# Fitting a minibinder to a DUF4286 family protein

The target is a DUF4286 family protein from Lacihabitans: MLLENITFSVSKSNSAAFEAWIKGEIEDIRIWVEDIHSYKLLTEIDPESSNYSIQFTFSTKEQFDVFKQLHFDVLLSKAQNKFLGEILHFNTLLQKF

The starting design is a 71-residue minibinder: SELIIKAEALSKNQIILFADGKPAIVTMEKNDDGSVTVKVELGGKEKEETVPNVAEAWKRLFEMIEELLNE

The site includes two stretches of the target. One carries helical Asp28, Ile31 and Trp32, followed by Val33 and Glu34 in a loop. The other is a helical surface bearing Glu62, Gln63, Val66, Phe67, Gln69 and Leu70. All structures and effects described here are computed predictions, and real binding may differ. Each candidate makes one or two swaps in the binder and is compared with the current lead, the best design so far.

## Strands and helix around the target's Ile31 and Trp32

The first candidate combines E8Y and M28H, and the modelled interface deteriorates. In the starting binder, Glu8 on strand 1 only grazes the target's Leu70, while Met28 on strand 3 rests against the target's Ile31 and Trp32. The candidate cannot be placed confidently on the target. Polar histidine may suit that hydrophobic patch poorly, although the tyrosine could also be responsible.

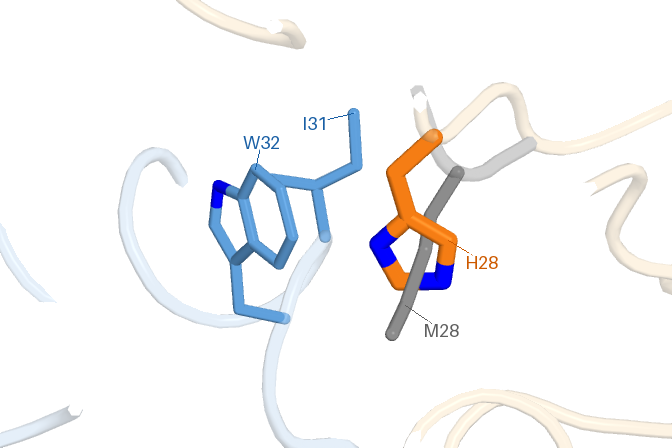
M28H beside the target's Ile31 and Trp32, with the old side chain in gray, the new one in orange and target residues in blue. Each close-up shows one of several predicted models, with close polar atoms joined by dashes; a bond that most other predictions lack is treated as absent in the text.

With V36I, predicted affinity rises. The binder's Val36, on strand 4, has no consistent contact with the target, whereas isoleucine, larger by one carbon, just reaches the target's Ile31. So light a touch may not explain the whole gain. This candidate becomes the current lead.

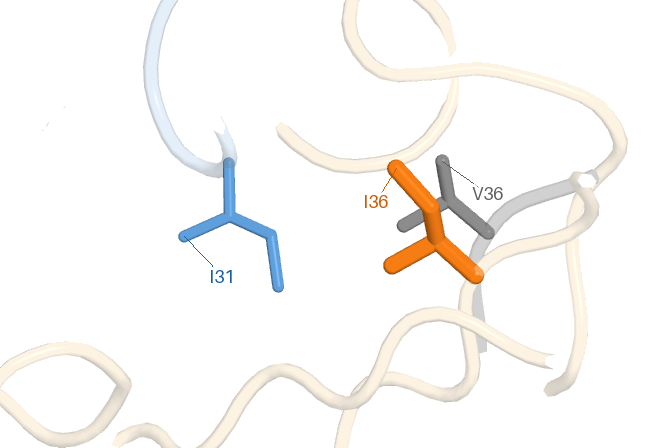
V36I near the target's Ile31.

Pairing I15A with W58R brings a large predicted loss. The binder's Ile15, on strand 2, lies against the target's Trp32 and Leu70. Its Trp58, on the helix, contacts the target's Trp32, Gln63 and Val66 and hydrogen-bonds to the backbone of Trp32. After the swaps, no reliable binding arrangement emerges. Putting a charge in place of a broad aromatic ring is a plausible cause, but this pair cannot separate the two effects.

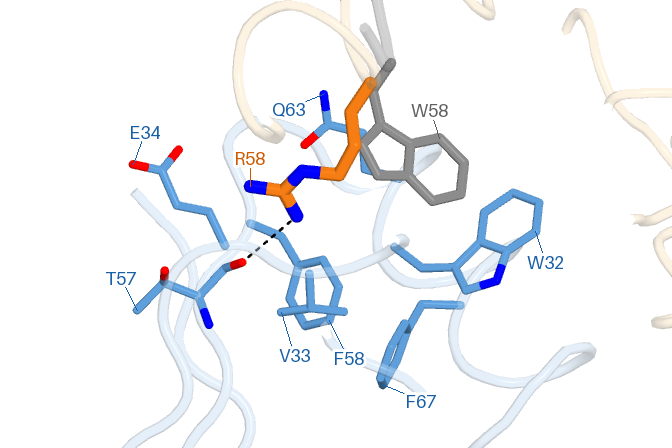
W58R among target residues including Trp32, Val33, Glu34, Gln63 and Phe67.

The combination of I4Y and A55G is expected to hurt. The binder's loop residue Ile4 touches the target's Val66, but tyrosine finds no steady partner. On the binder's helix, Gly55 trades alanine's packing against the target's Glu34 for a backbone hydrogen bond to it. Binder Val26 also loses target Trp32, and binder Phe62 loses target Gln63. The new bond apparently fails to repay the lost packing, and glycine may also loosen the helix.

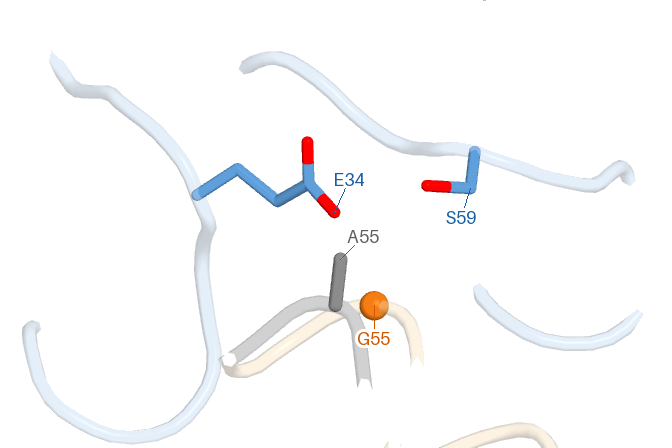
A55G beside the target's Glu34 and Ser59.

Predicted affinity falls with V54I and A55K, neighbours on the binder's helix. Val54 contacts the target's Val33 and Glu34, and isoleucine extends that reach to Ile31 and Trp32. Lys55 lies against the target's Glu34, as alanine does, without forming a salt bridge. Meanwhile, binder Val26 parts from target Trp32, and binder Met28 from target Ile31, suggesting that added bulk on the helix displaces strand 3.

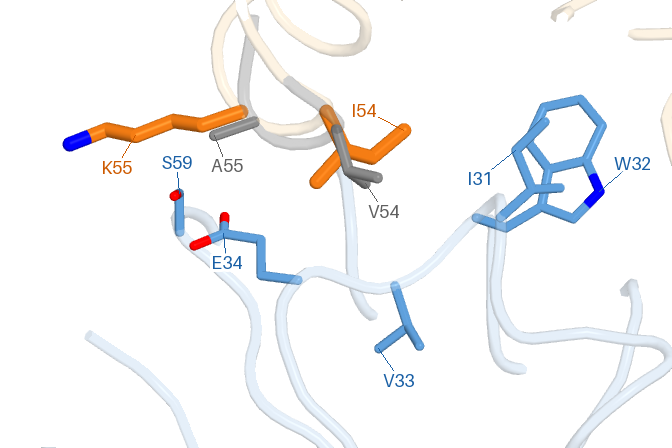
V54I and A55K near the target's Ile31, Trp32, Val33 and Glu34.

Together, V26A and W58R are predicted to impair binding severely. The binder's Val26 and Trp58 both lean on the target's Trp32 in the current lead, and without them the model finds no convincing fit. Arg58 is common to both large losses so far, which casts suspicion on it, though trimming Val26 may contribute.

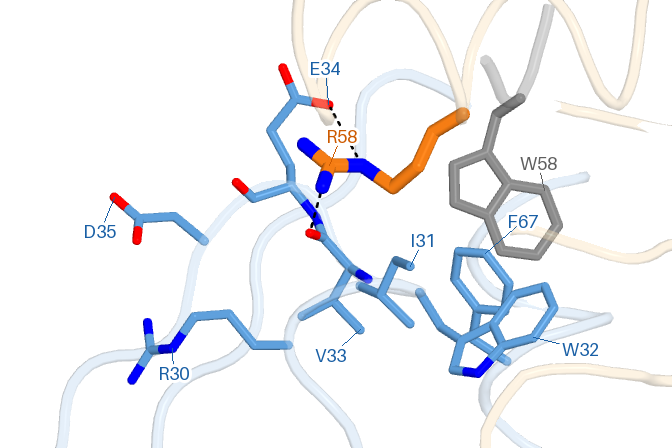
W58R with the target's Arg30 to Asp35 and Phe67.

The next candidate joins I15A to M28L, and the modelled interface improves greatly. In the binder, Ala15 still meets the target's Trp32 and Leu70, and Leu28 keeps methionine's contacts with Ile31 and Trp32. The additions lie elsewhere: binder Leu17 reaches target Val66, and binder Trp58 reaches target Phe67. A smaller side chain and a less flexible one may let the surfaces settle closer, though neither swap can be credited alone. Alanine is evidently acceptable at position 15 in this setting, which points further to Arg58 in the earlier pairing. The current lead now carries V36I, I15A and M28L.

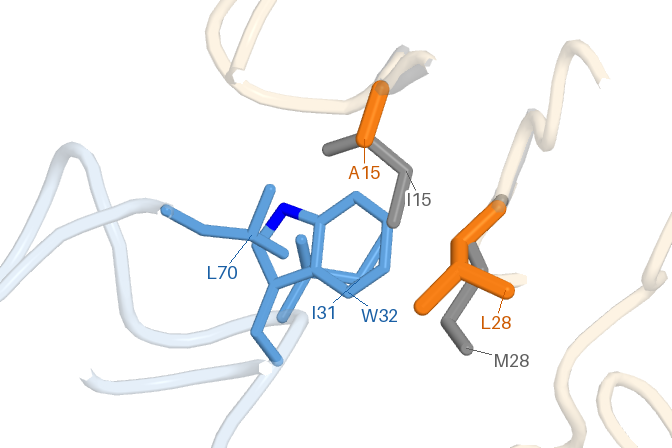
I15A and M28L against the target's Ile31, Trp32 and Leu70.

## The helix face and the loop beside the target's Asp28

A predicted loss follows E46V with W58Y. Binder position 46, on strand 5, makes no lasting target contact as either residue. Tyr58 preserves the hydrogen bond to the target's Trp32 backbone and most of tryptophan's packing, but misses Phe67. The binder's Ile4 and Leu17 also leave target Val66, and its Phe62 leaves target Gln63, although its Ala9 picks up target Leu70. The smaller ring seems to seat the binder differently.

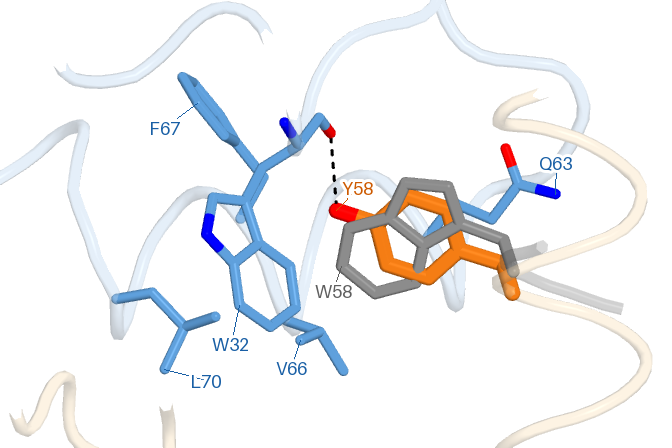
W58Y among the target's Trp32, Gln63, Val66, Phe67 and Leu70.

Swapping in K12M and N13Q, both in a binder loop, lowers predicted affinity. Lys12 forms a salt bridge with the target's Asp28. Methionine keeps the packing against Asp28 and the backbone hydrogen bond to target Trp32, but has no charge to offer. The binder's Asn13 skims the target's Ile31 and Trp32, and glutamine skims only Trp32. The missing salt bridge is the likelier explanation, though it is not tested alone.

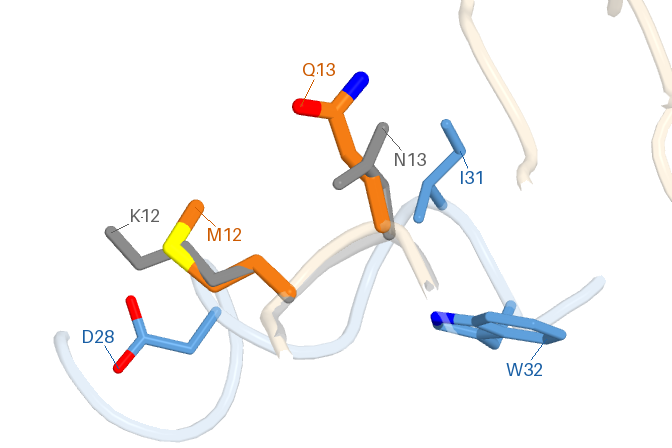
K12M and N13Q beside the target's Asp28, Ile31 and Trp32.

On its own, W58Y is expected to hurt badly. Again the binder's tyrosine keeps the hydrogen bond and loses the target's Phe67. Binder Leu17 and Phe62 give up target Val66 and Gln63 respectively, while binder Ala9 gains target Leu70. This single swap shows that an aromatic ring and a hydrogen bond are not enough, so tryptophan's size and shape probably matter. The contacts do not explain why the loss is milder alongside E46V.

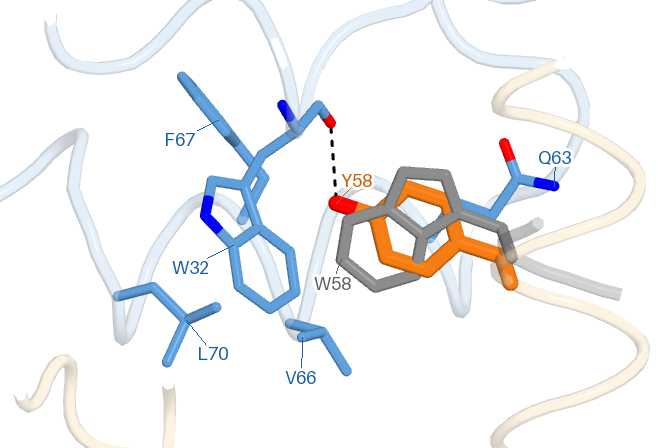
W58Y as a single swap, with the target's Trp32, Gln63, Val66, Phe67 and Leu70.

F62W makes the modelled interface deteriorate sharply. The binder's Phe62, one helical turn from Trp58, sits against the target's Glu62, Gln63 and Val66. Tryptophan here loses Gln63, and the binder's Trp58 no longer touches the target's Phe67. The larger ring probably disturbs its neighbour's fit as well as its own.

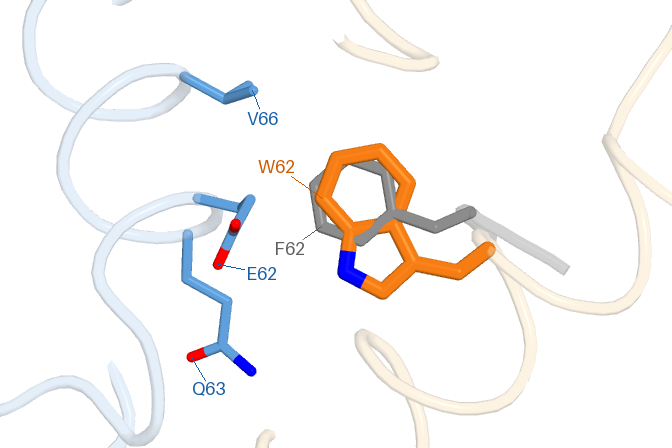
F62W facing the target's Glu62, Gln63 and Val66.

Predicted affinity drops steeply with L28M and W58H. Restoring the binder's Met28 preserves contact with the target's Ile31 and Trp32. His58 still hydrogen-bonds to the target's Trp32 backbone and now touches Val33, but abandons Gln63, Val66 and Phe67. Binder Val54 loses target Val33 and Glu34, while binder Leu3 and Ile4 gain backbone hydrogen bonds to target Glu62. Histidine appears too small to span both stretches of the site, though reversing M28L may add to the cost.

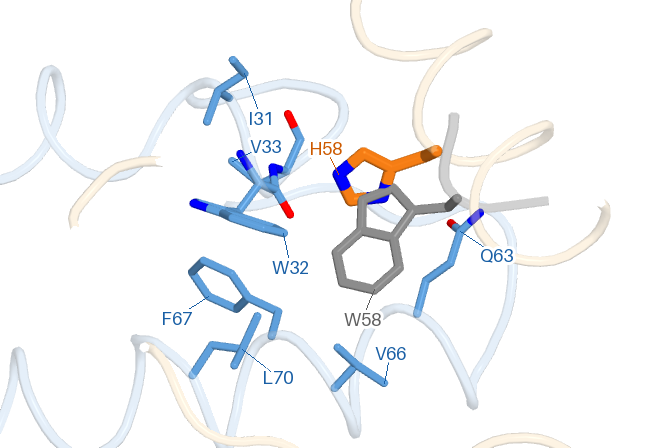
W58H with target residues including Trp32, Val33, Gln63, Val66 and Phe67.

## The rim and centre of the interface

V26W with V54I produces a large predicted loss. The binder's Trp26 touches the target's Trp32, as valine does, and Ile54 again adds the target's Ile31 and Trp32. Binder Leu28 loses target Ile31, and binder Ile4 and Leu17 lose target Val66. Binder Ile5 instead meets target Val66 and forms a backbone hydrogen bond to target Gln69. In both candidates containing Ile54, binder position 28 parts from Ile31, which suggests crowding, and the bulky Trp26 may worsen it.

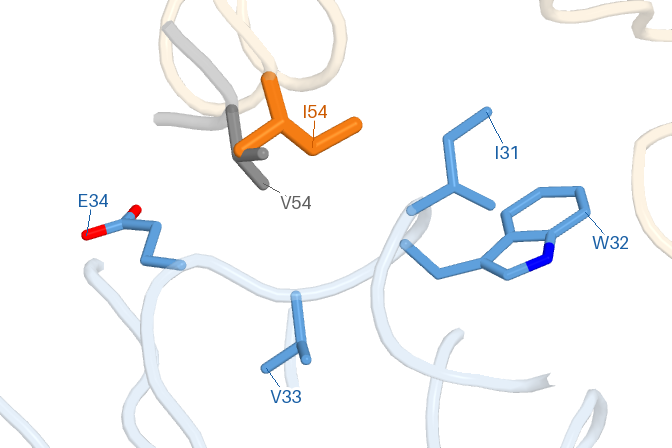
V54I beside the target's Ile31, Trp32, Val33 and Glu34.

L3H and E8Q leave predicted affinity essentially unchanged. The binder's loop residue Leu3 only brushes the target's Glu62, and histidine makes no regular contact. Binder Gln8 grazes the target's Leu70 just as glutamate does. Both positions seem too peripheral for these swaps to matter, and the current lead stays.

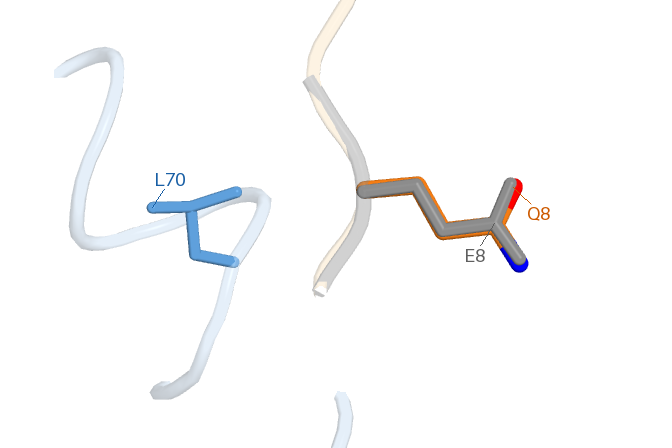
E8Q near the target's Leu70.

The pair E29F and W58F is predicted to impair binding substantially. Binder position 29, on strand 3, has only a glancing contact with the target's Ile31 before and after. Phe58 retains the target's Trp32, Gln63 and Val66, but lacks a hydrogen-bond donor on its ring and falls short of Phe67. Binder Ile4, Leu17 and Phe62 shed the same contacts as with E46V and W58Y, and binder Ala9 again gains target Leu70. The resemblance implicates position 58.

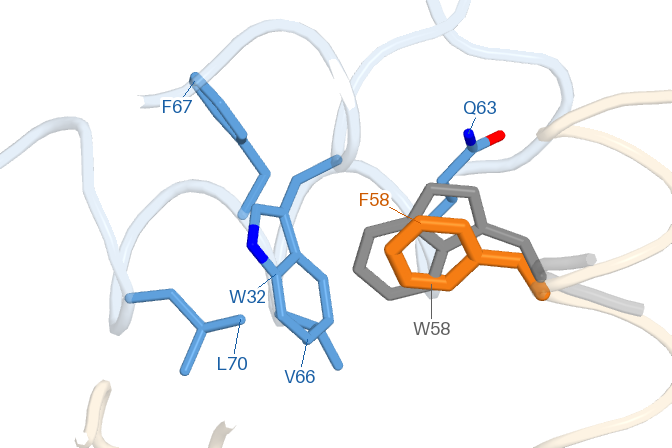
W58F among the target's Trp32, Gln63, Val66, Phe67 and Leu70.

With V54K and W58L, the modelled interface deteriorates markedly. The binder's Lys54 keeps the target's Val33 and Glu34, adds Ile31, and hydrogen-bonds to the backbones of the target's Arg30 and Val33. Binder Leu58 still touches target Trp32 and Gln63 and gains Val33 and Glu34, but loses Val66, Phe67 and the hydrogen bond to Trp32. New bonds to one stretch of the site apparently cannot replace a ring that links both.

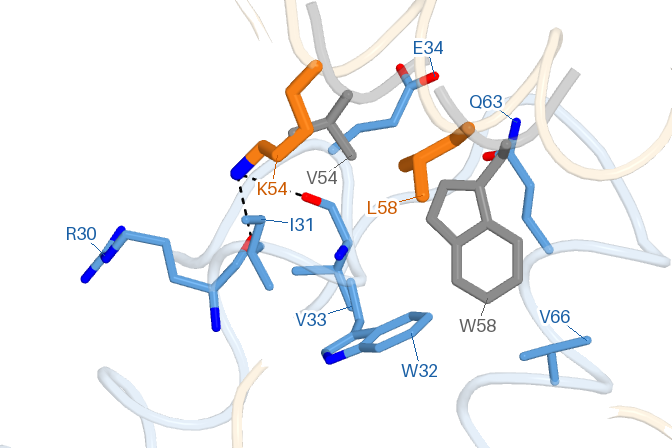
V54K and W58L with the target's Arg30 to Glu34, Gln63 and Val66.

## The whole interface

The best design carries I15A, M28L and V36I, and its confidently modelled interface represents a large predicted gain over the start: SELIIKAEALSKNQAILFADGKPAIVTLEKNDDGSITVKVELGGKEKEETVPNVAEAWKRLFEMIEELLNE

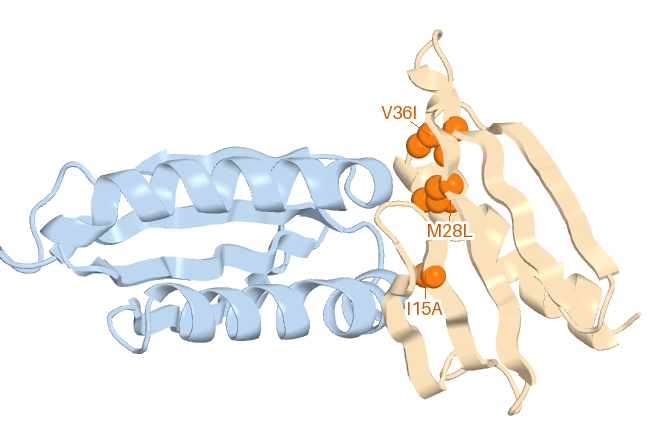
The final complex, with the target in pale blue, the binder in pale orange and the side chains that differ from the start as orange spheres.

The predictions favor tryptophan at binder position 58, where it hydrogen-bonds to the target's Trp32 backbone and reaches across to Gln63, Val66 and Phe67. Every candidate that replaces it fares worse. Beside it, they prefer phenylalanine to tryptophan at binder position 62.

Around the target's Ile31 and Trp32, the predictions favor modest hydrophobic side chains on the binder: Ala15 together with Leu28, plus Val26 and Ile36. Binder Val54 and Ala55 suit the target's Val33 and Glu34, while binder Ile4 and Leu17 cover Val66. Binder Lys12 supplies a positive charge for the target's Asp28, and binder Ala7 a backbone hydrogen bond to the target's Gln69. The binder's Glu2 remains near the target's like-charged Asp65, a possible repulsion that no candidate tests.

The changes to avoid, on these predictions, are a smaller or charged residue at binder position 58, extra bulk at 62, and probably extra bulk at 26 or 54 or loss of the charge at 12. A side chain that gains contacts of its own is of little use if its neighbours lose theirs.